# Fitting a minibinder to a helicase 1B domain

A leucine flanked by two glycines is the landmark of this site: one large, greasy side chain between neighbours that have none. It lies in a region of strands and loops beside a long helix, in a fungal protein from Hypocreales, the helicase SMUBP-2/HCS1 1B domain-containing protein.

Target sequence: MSPKEPLDVPSFAATQLALLDQELQSEIQETSSLISNHSPTGLQRAGLAITNLTISSQRTGLGGKTVLELSPDSATSSTGELPEHGLRTGDIVLVAEQPAGSAKKREVKELERKGARGVVTKVQRAAVNVALDEGKDEVVFAGRVWMVKLADEVTYRR

The starting binder, 66 residues long: SMRRRLEGYSSRDLERILRFLRDEEGVKELLRKYKNREILYLIFEAMYEEAEEILEERRRARRRHQ

Predicted starting complex, target first:
């Protein structure tokens, strides 16, 4: 039996990147339209979002990107653990200030516009880490935040 | 999922992937020509973290069997 050839990582990476780049913009645009028609709580029930979060730490990661650690707001969580959710490492997300329950649609959209896009880099029982897109250098979150999936993690399997 | 795809590689291949991803200059050069290069870079960061976690878990499982 012949030994397997080693993975050629540059070729693998180039193939993955061509497919990803082409599909990501379209998927993000489609999902952004869909989330504007649903409440954060409704999206959480569907497994697409996590609400009632706070930033428990912020650090500079690889390439100078801001990495947020998001954990449950202690005022709303008795266990300190995240509720069940469908977010996974590699998912593209929006992180935004959480709107008040009485907020009007226009107010919700404005908070979403001020949000930051990022990628989930780690998922733990009590926290999720998100590396932020640098194009949002002045992101300031007051109070509680939430996060919502804009695109699934990239999957190559068919 | 990213996790399932990465778990399909041998530990040797995961080490090759990590070595590639550590070359920050090489990764940035590879991504320079793509429209979504900033998001793609963040996806590579996520891949790096996940691959390291998988290797650590395999290392721990090996120790428990020996």
């Amino acid at each position: 039996m012949s030994p397997k050839e080693p993975l050629d990582v540059p070729s693998f990476a180039a193939t993955q990147l061509a497919l990803l780049d082409q599909e990501l913009q379209s998927e993000i645009q489609e999902t952004s339209s869909l989330i504007s028609n649903h409440s954060p709580t409704g999206l959480q029930r569907a497994g697409l979002a996590i609400t009632n979060l706070t930033i428990s730490s912020q650090r500079t990661g690889l390439g100078g990107k801001t990495v947020l650690e998001l954990s449950p707001d202690s005022a709303t969580s008795s266990t300190g653990e995240l509720p069940e959710h469908g977010l996974r490492t590699g998912d593209i997300v929006l992180v935004a200030e959480q709107p008040a329950g009485s907020a009007k649609k226009r107010e919700v959209k404005e908070l979403e516009r001020k949000g930051a896009r990022g990628v989930v880099t780690k998922v733990q029982r009590a926290a999720v880490n998100v590396a932020l897109d640098e194009g949002k250098d002045e992101v300031v979150f007051a109070g509680r935040v939430w996060m919502v999936k804009l695109a699934d993690e990239v999957t190559y399997r068919r | 999922s990213m996790r399932r795809r990465l778990e399909g590689y041998s530990s040797r291949d995961l080490e090759r992937i990590l070595r590639f991803l550590r070359d920050e200059e090489g990764v940035k050069e590879l991504l320079r020509k793509y429209k979504n290069r900033e998001i793609l870079y963040l996806i590579f960061e996520a891949m790096y973290e996940e691959a390291e976690e998988i290797l650590e878990e395999r290392r721990r499982a090996r120790r428990r069997h020996q």

Every structure and outcome here is a model's prediction, and none has been checked by experiment. Each mutant carries two mutations in the binder and is compared with the reference, the best design so far. The first reference is the starting binder, which the model cannot place on the target with confidence.

## The binder's middle helices and helix 4

Problem: What do R16S and E24F do for the starting binder?

Solution: The mutant scores about level with it. Ser16 grazes the target's Val9 and Phe24 rests on its landmark Leu62, but these contacts bring no clear gain.

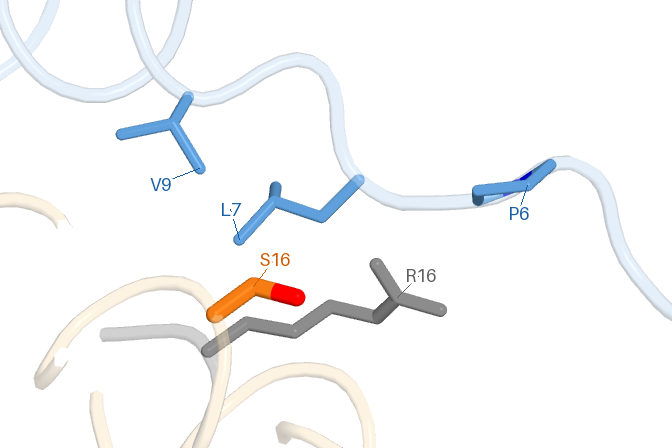
R16S near the target's Pro6, Leu7 and Val9, with the old side chain gray, the new one orange and target residues blue. Each close-up shows one of several predicted models, with close polar atoms joined by dashes; some don't hold up in repeat predictions, and the text doesn't count them.

Problem: How do K28Y and E38D compare?

Solution: The modelled interaction is essentially unchanged. Tyr28 only brushes the target's Gly63 and Lys65. Asp38 keeps a negative charge, which lies close to the like charge of the target's Asp133.

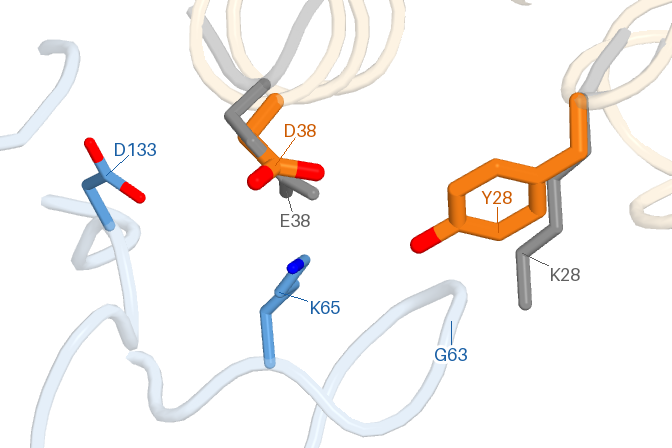
E38D and K28Y with the target's Gly63, Lys65 and Asp133.

Problem: What follows from shortening two side chains on helix 4, with I39V and E45D?

Solution: This mutant scores below the reference. Neither design has a reliable placement, so contacts cannot explain the drop.

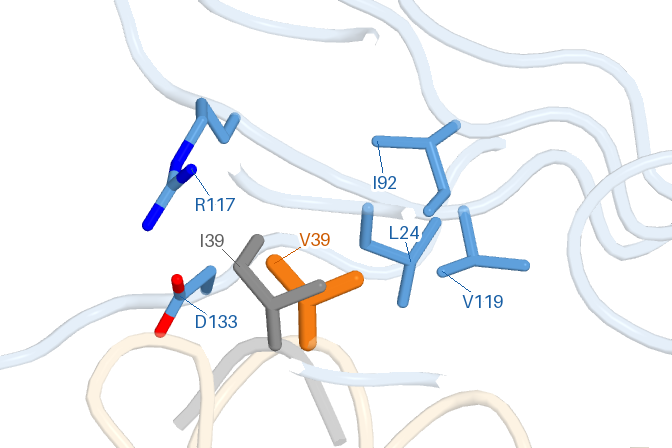
I39V with the target's Leu24, Ile92, Val119 and Asp133.

Problem: What happens with Y41W and E49L on the same helix?

Solution: Little changes overall. Trp41 lies against the target's Lys65 and Leu49 against its Thr121, yet the starting binder remains the reference.

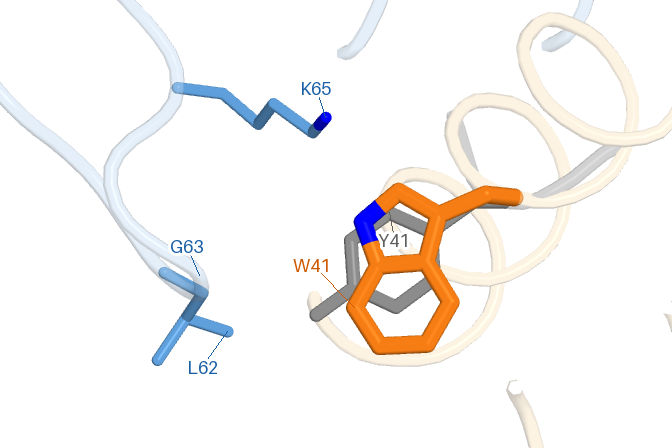
Y41W with the target's Leu62, Gly63 and Lys65.

Problem: What about replacing two glutamates, with E45Y and E50M?

Solution: The modelled interaction gets far stronger, and this mutant becomes the reference. Where there was no dependable pose, Tyr45 now nestles among the target's Gly61, Leu62, Lys65, Val67 and Ala131 and hydrogen-bonds to the backbone of Leu62. Met50 covers the target's Thr89. A ring with a polar tip plausibly suits this largely nonpolar patch better than a carboxylate, though the two mutations share the credit.

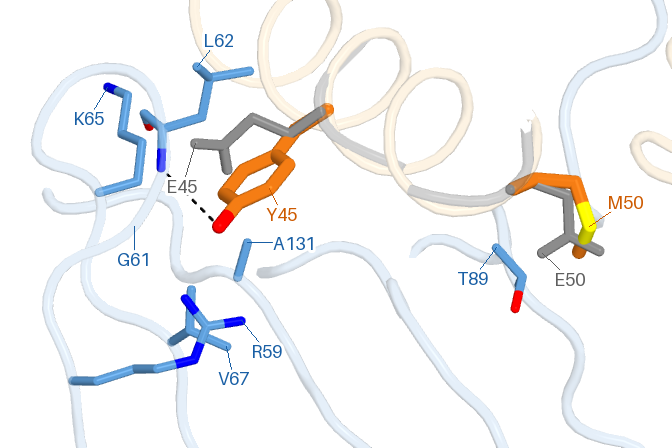
E45Y and E50M with the target's Gly61, Leu62, Lys65, Val67, Thr89 and Ala131.

Problem: Next come E38N and I43K, one removing a charge and one adding a charge. How do they fare?

Solution: They score above the reference and are carried forward. Glu38 had a salt bridge to the target's Lys65 but also sat near its Asp133; neutral Asn38 gives up both the attraction and the repulsion. Ile43 touched the target's Val119 and Val154, whereas Lys43 lies along its Leu20 and Ile92, forms a salt bridge with Glu27 and hydrogen-bonds to the Gly90 backbone. Lysine's greasy stem and charged tip seem well matched to this mixed surface.

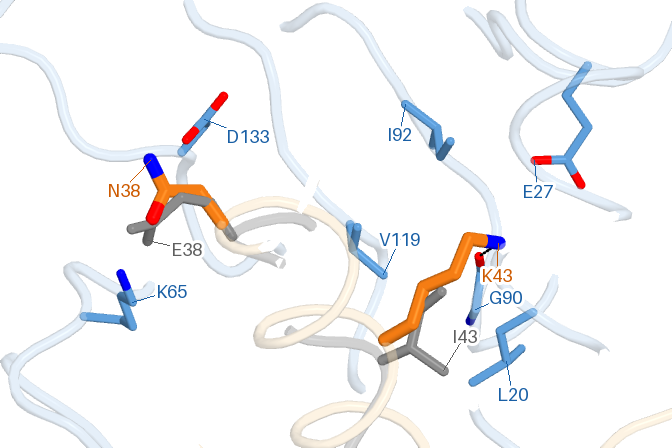
I43K and E38N with the target's Leu20, Glu27, Lys65, Gly90, Ile92 and Asp133.

## Along the target's N-terminal helix

Problem: What is the effect of F20Y with E49M?

Solution: The mutant falls far below the reference. Phe20 touched the target's Val9 and Ala13, while Tyr20 touches Val9 and Pro10. Met49 meets the target's Thr121 just as Glu49 did. The added hydroxyl may be unwelcome on a nonpolar surface, but these small changes hardly explain so large a loss.

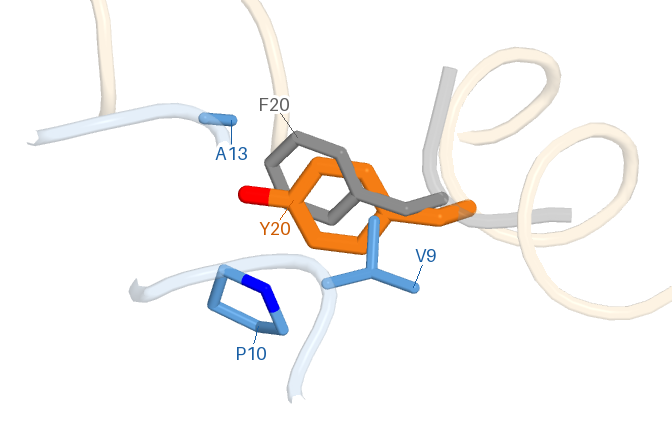
F20Y with the target's Val9, Pro10 and Ala13.

Problem: R16I makes one position nonpolar and L30Q makes another polar. What is the net result?

Solution: A stronger modelled interaction, so both mutations join the reference. Arg16 only skimmed the target's Pro6, Leu7 and Val9, while Ile16 settles against Leu7, a natural hydrophobic partner. Gln30 keeps the target's Ala13 but loses Leu30's contacts with Ala14 and Leu17. Ile16 looks the likelier source of the gain, although it is never tested alone.

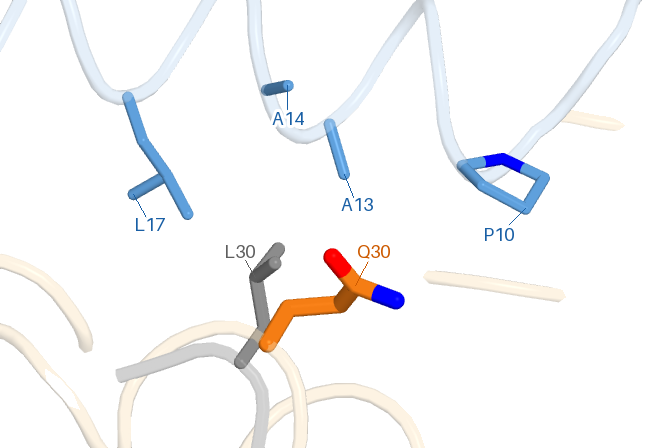
L30Q with the target's Pro10, Ala13, Ala14 and Leu17.

Problem: How does F20Y behave when paired with R37P?

Solution: It scores below the reference. Tyr20 keeps the target's Val9 and Ala13, and position 37 has no lasting contact before or after. However, the binder's Tyr9, Asp13 and Ile16 all leave the target's Leu7. Either the hydroxyl or the proline's constraint on the backbone could be responsible.

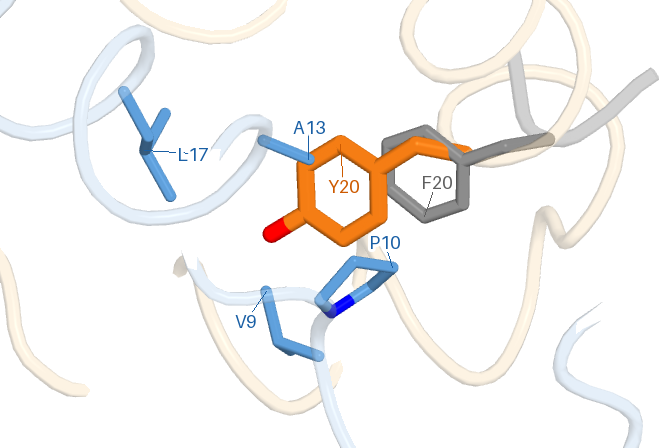
F20Y with the target's Val9, Pro10, Ala13 and Leu17.

Problem: What do L31A and N38L bring?

Solution: The modelled interaction weakens greatly. Ala31 still reaches the target's Leu17, with much less side chain to offer than Leu31. Leu38 loses Asn38's light touch on the target's Asp133 and finds no steady partner. Thinner packing and an unused greasy side chain are both plausible costs.

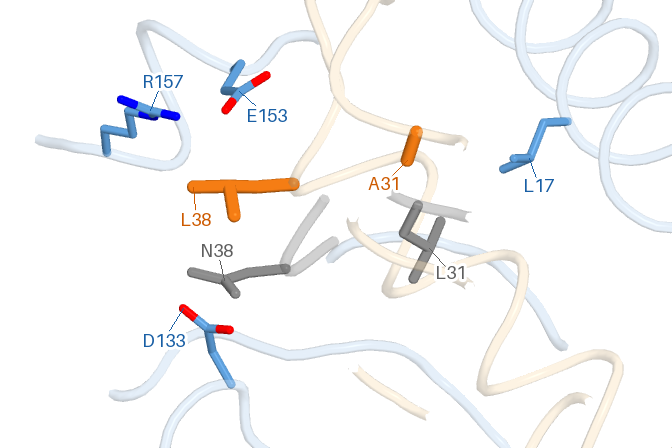
N38L and L31A with the target's Leu17 and Asp133.

Problem: L40T and F44Y each introduce a hydroxyl on helix 4. With what result?

Solution: The mutant scores far below the reference. Leu40 spanned the target's Leu20, Asp21 and Leu24, but Thr40 scarcely reaches its Leu17. Tyr44 gains a hydrogen bond to the target's Ala13 backbone while giving up Phe44's contacts with Gln16 and Leu20. The binder's Lys43 also loses its salt bridge. A new hydrogen bond apparently cannot pay for these losses.

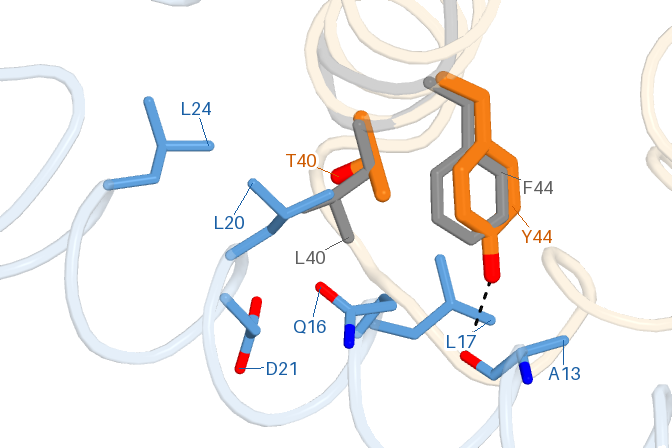
F44Y and L40T with the target's Ala13, Gln16, Leu17, Leu20, Asp21 and Leu24.

## The target's strands and neighbouring loops

Problem: What happens when two methionines become branched residues, in M2V and M50I?

Solution: The result is about even, and the reference stays. Val2, like Met2, makes only glancing contact with the target's Leu20. Ile50 takes over the contact with the target's Thr89, suggesting that this spot does not require methionine.

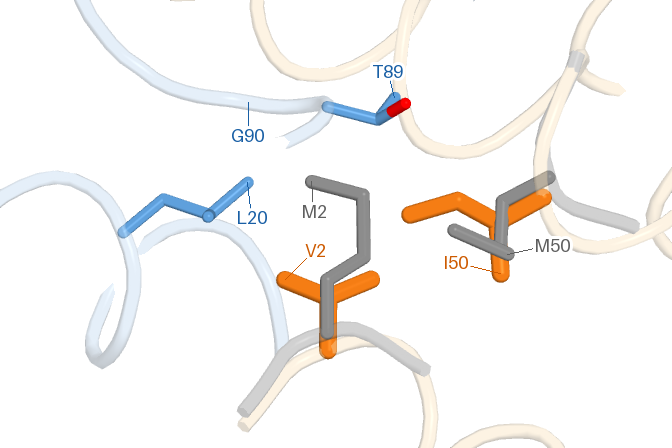
M50I and M2V with the target's Leu20, Thr89 and Gly90.

Problem: L42I and E49D both preserve chemical character. How does the design respond?

Solution: Its modelled interaction gets much weaker. Leu42 fitted among the target's Lys65, Val119, Ala131, Leu132 and Asp133; Ile42 retains only Val119. The shorter Asp49 loses the target's Thr121, and the binder's pose shifts. Branching and reach probably matter here as much as chemical class.

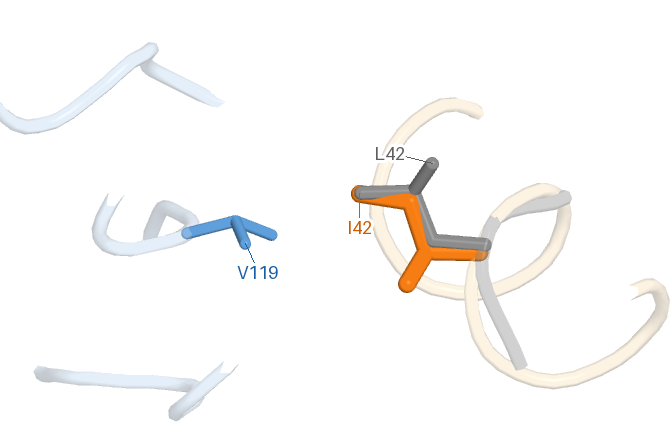
L42I with the target's Val119, the old binder laid onto the new pose.

Problem: Where do R5I and Y45W leave the design?

Solution: Far below the reference. Trp45 touches the same target residues as Tyr45 but lacks the hydrogen bond to the Leu62 backbone. Ile5 meets the target's Phe12, abandoning Arg5's hydrogen bond to Gln16, contact with Leu19 and salt bridge to Glu23. Both mutations remove polar links, so either may account for the loss.

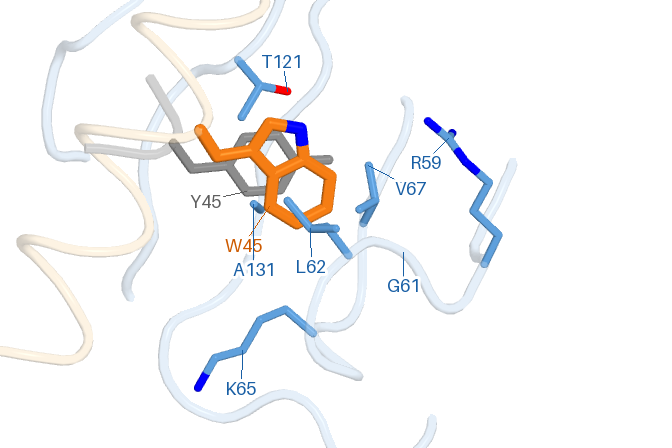
Y45W with the target's Gly61, Leu62, Lys65, Val67, Thr121 and Ala131.

## From the target's Phe12 to its Gly63

Problem: What comes of D13L together with M47N?

Solution: A much weaker modelled interaction. Met47 lay against the target's Phe12 and Gln16, whereas the short, polar Asn47 only grazes its Glu153. Leu13 trades Asp13's contact with the target's Leu7 for Pro6 and Phe12, and the binder's Arg5 loses its polar links. Removing methionine from the aromatic ring is one likely cost.

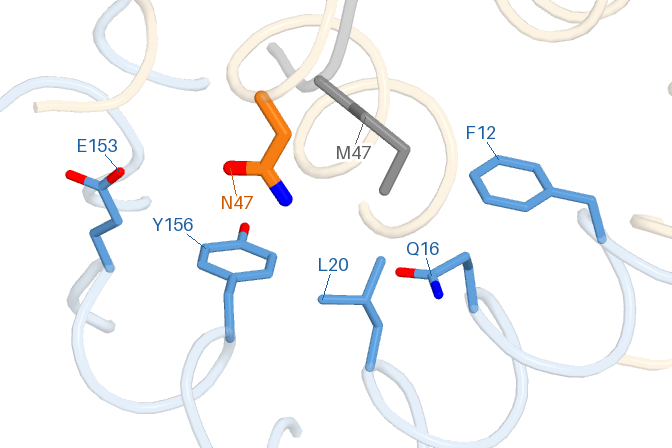
M47N with the target's Phe12, Gln16, Leu20 and Glu153.

Problem: And if position 47 turns aromatic, with M47F alongside Y34D?

Solution: The mutant scores far lower, and the model can no longer place it reliably. Tyr34 rested on the target's Leu17 and Asp21, so an aspartate could both lose packing and repel Asp21. Phe47 may also be too rigid for methionine's space. Without a pose, both remain conjectures.

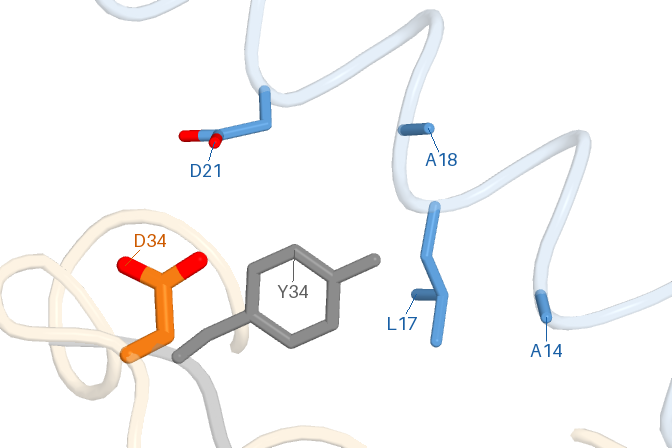
Y34D with the target's Ala14, Leu17, Ala18 and Asp21.

Problem: What does F20Y do in the company of Y34G?

Solution: The modelled interaction becomes far weaker. Tyr20 preserves the contacts with the target's Val9 and Ala13, but Gly34 leaves its Leu17 and Asp21. Since glycine brings no charge, losing the ring may itself matter. Still, every mutant containing F20Y scores below its reference, so that mutation remains suspect too.

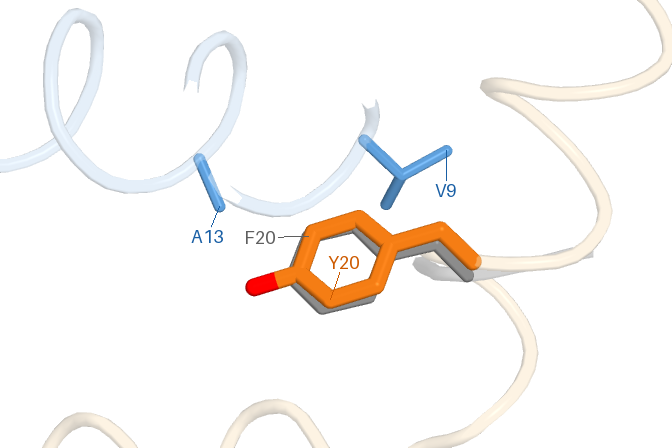
F20Y with the target's Val9 and Ala13.

Problem: What is the outcome of R22G and Y41F?

Solution: The mutant roughly ties with the reference, which is kept. Position 22 is at the fringe of the target's Leu62 either way. Phe41 loses Tyr41's hydrogen bond to the target's Gly63 backbone but still covers Gly63 and Lys65 and adds Leu62. This hydroxyl appears dispensable.

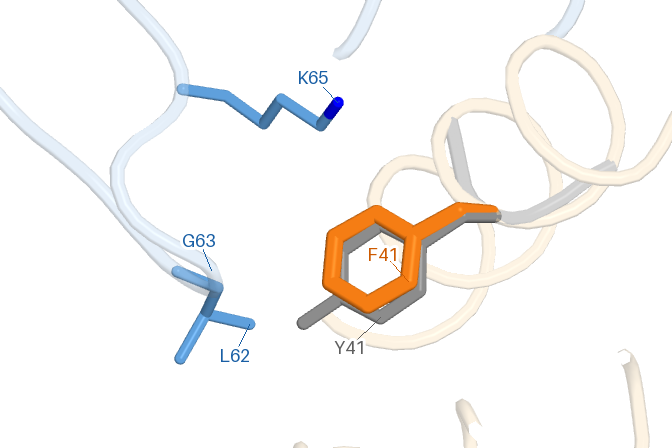
Y41F with the target's Leu62, Gly63 and Lys65.

## What this target wants from a binder

The best design carries R16I, L30Q, E38N, I43K, E45Y and E50M. It scores far above the start, and its predicted interface is confident.

Final sequence: SMRRRLEGYSSRDLEIILRFLRDEEGVKEQLRKYKNRNILYLKFYAMYEMAEEILEERRRARRRHQ

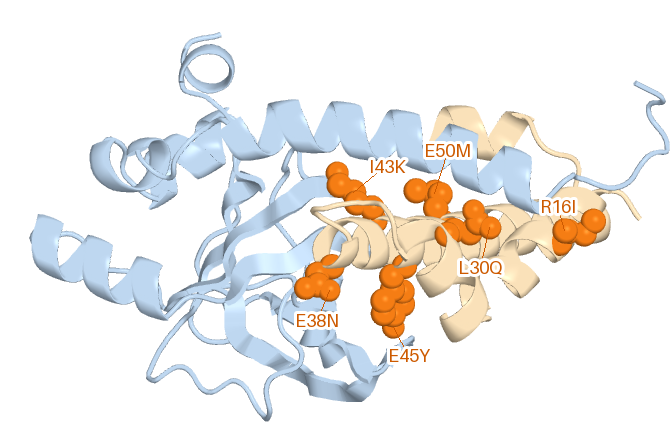
The final complex, with the target pale blue, the binder pale orange and the side chains that differ from the start as orange spheres.

The binder's helix 4 carries most of the interface. Because mutations come in pairs, preferences at single positions are inferences. Toward the target's strands, the predictions favor tyrosine at binder position 45, with its ring in the patch around Leu62 and a hydrogen bond to the backbone, and leucine at 42. Position 41 accepts tyrosine or phenylalanine, and 50 accepts methionine or isoleucine.

Along the target's helix, they favor nonpolar bulk from the binder's Phe20, Leu31, Tyr34, Leu40, Phe44 and Met47, with Ile16 against the target's Leu7 just ahead of that helix. Charge is favored where it has a partner: the binder's Lys43 with the target's Glu27, and the binder's Arg5 with the target's Glu23. Neutral, polar asparagine suits position 38, near the target's Asp133.

The predictions argue against acidic residues at binder positions 34 and 45, smaller side chains at 31, 40 and 47, and added hydroxyls at 20 and 44. They also counsel caution with swaps that look conservative, such as isoleucine at 42 or tryptophan at 45.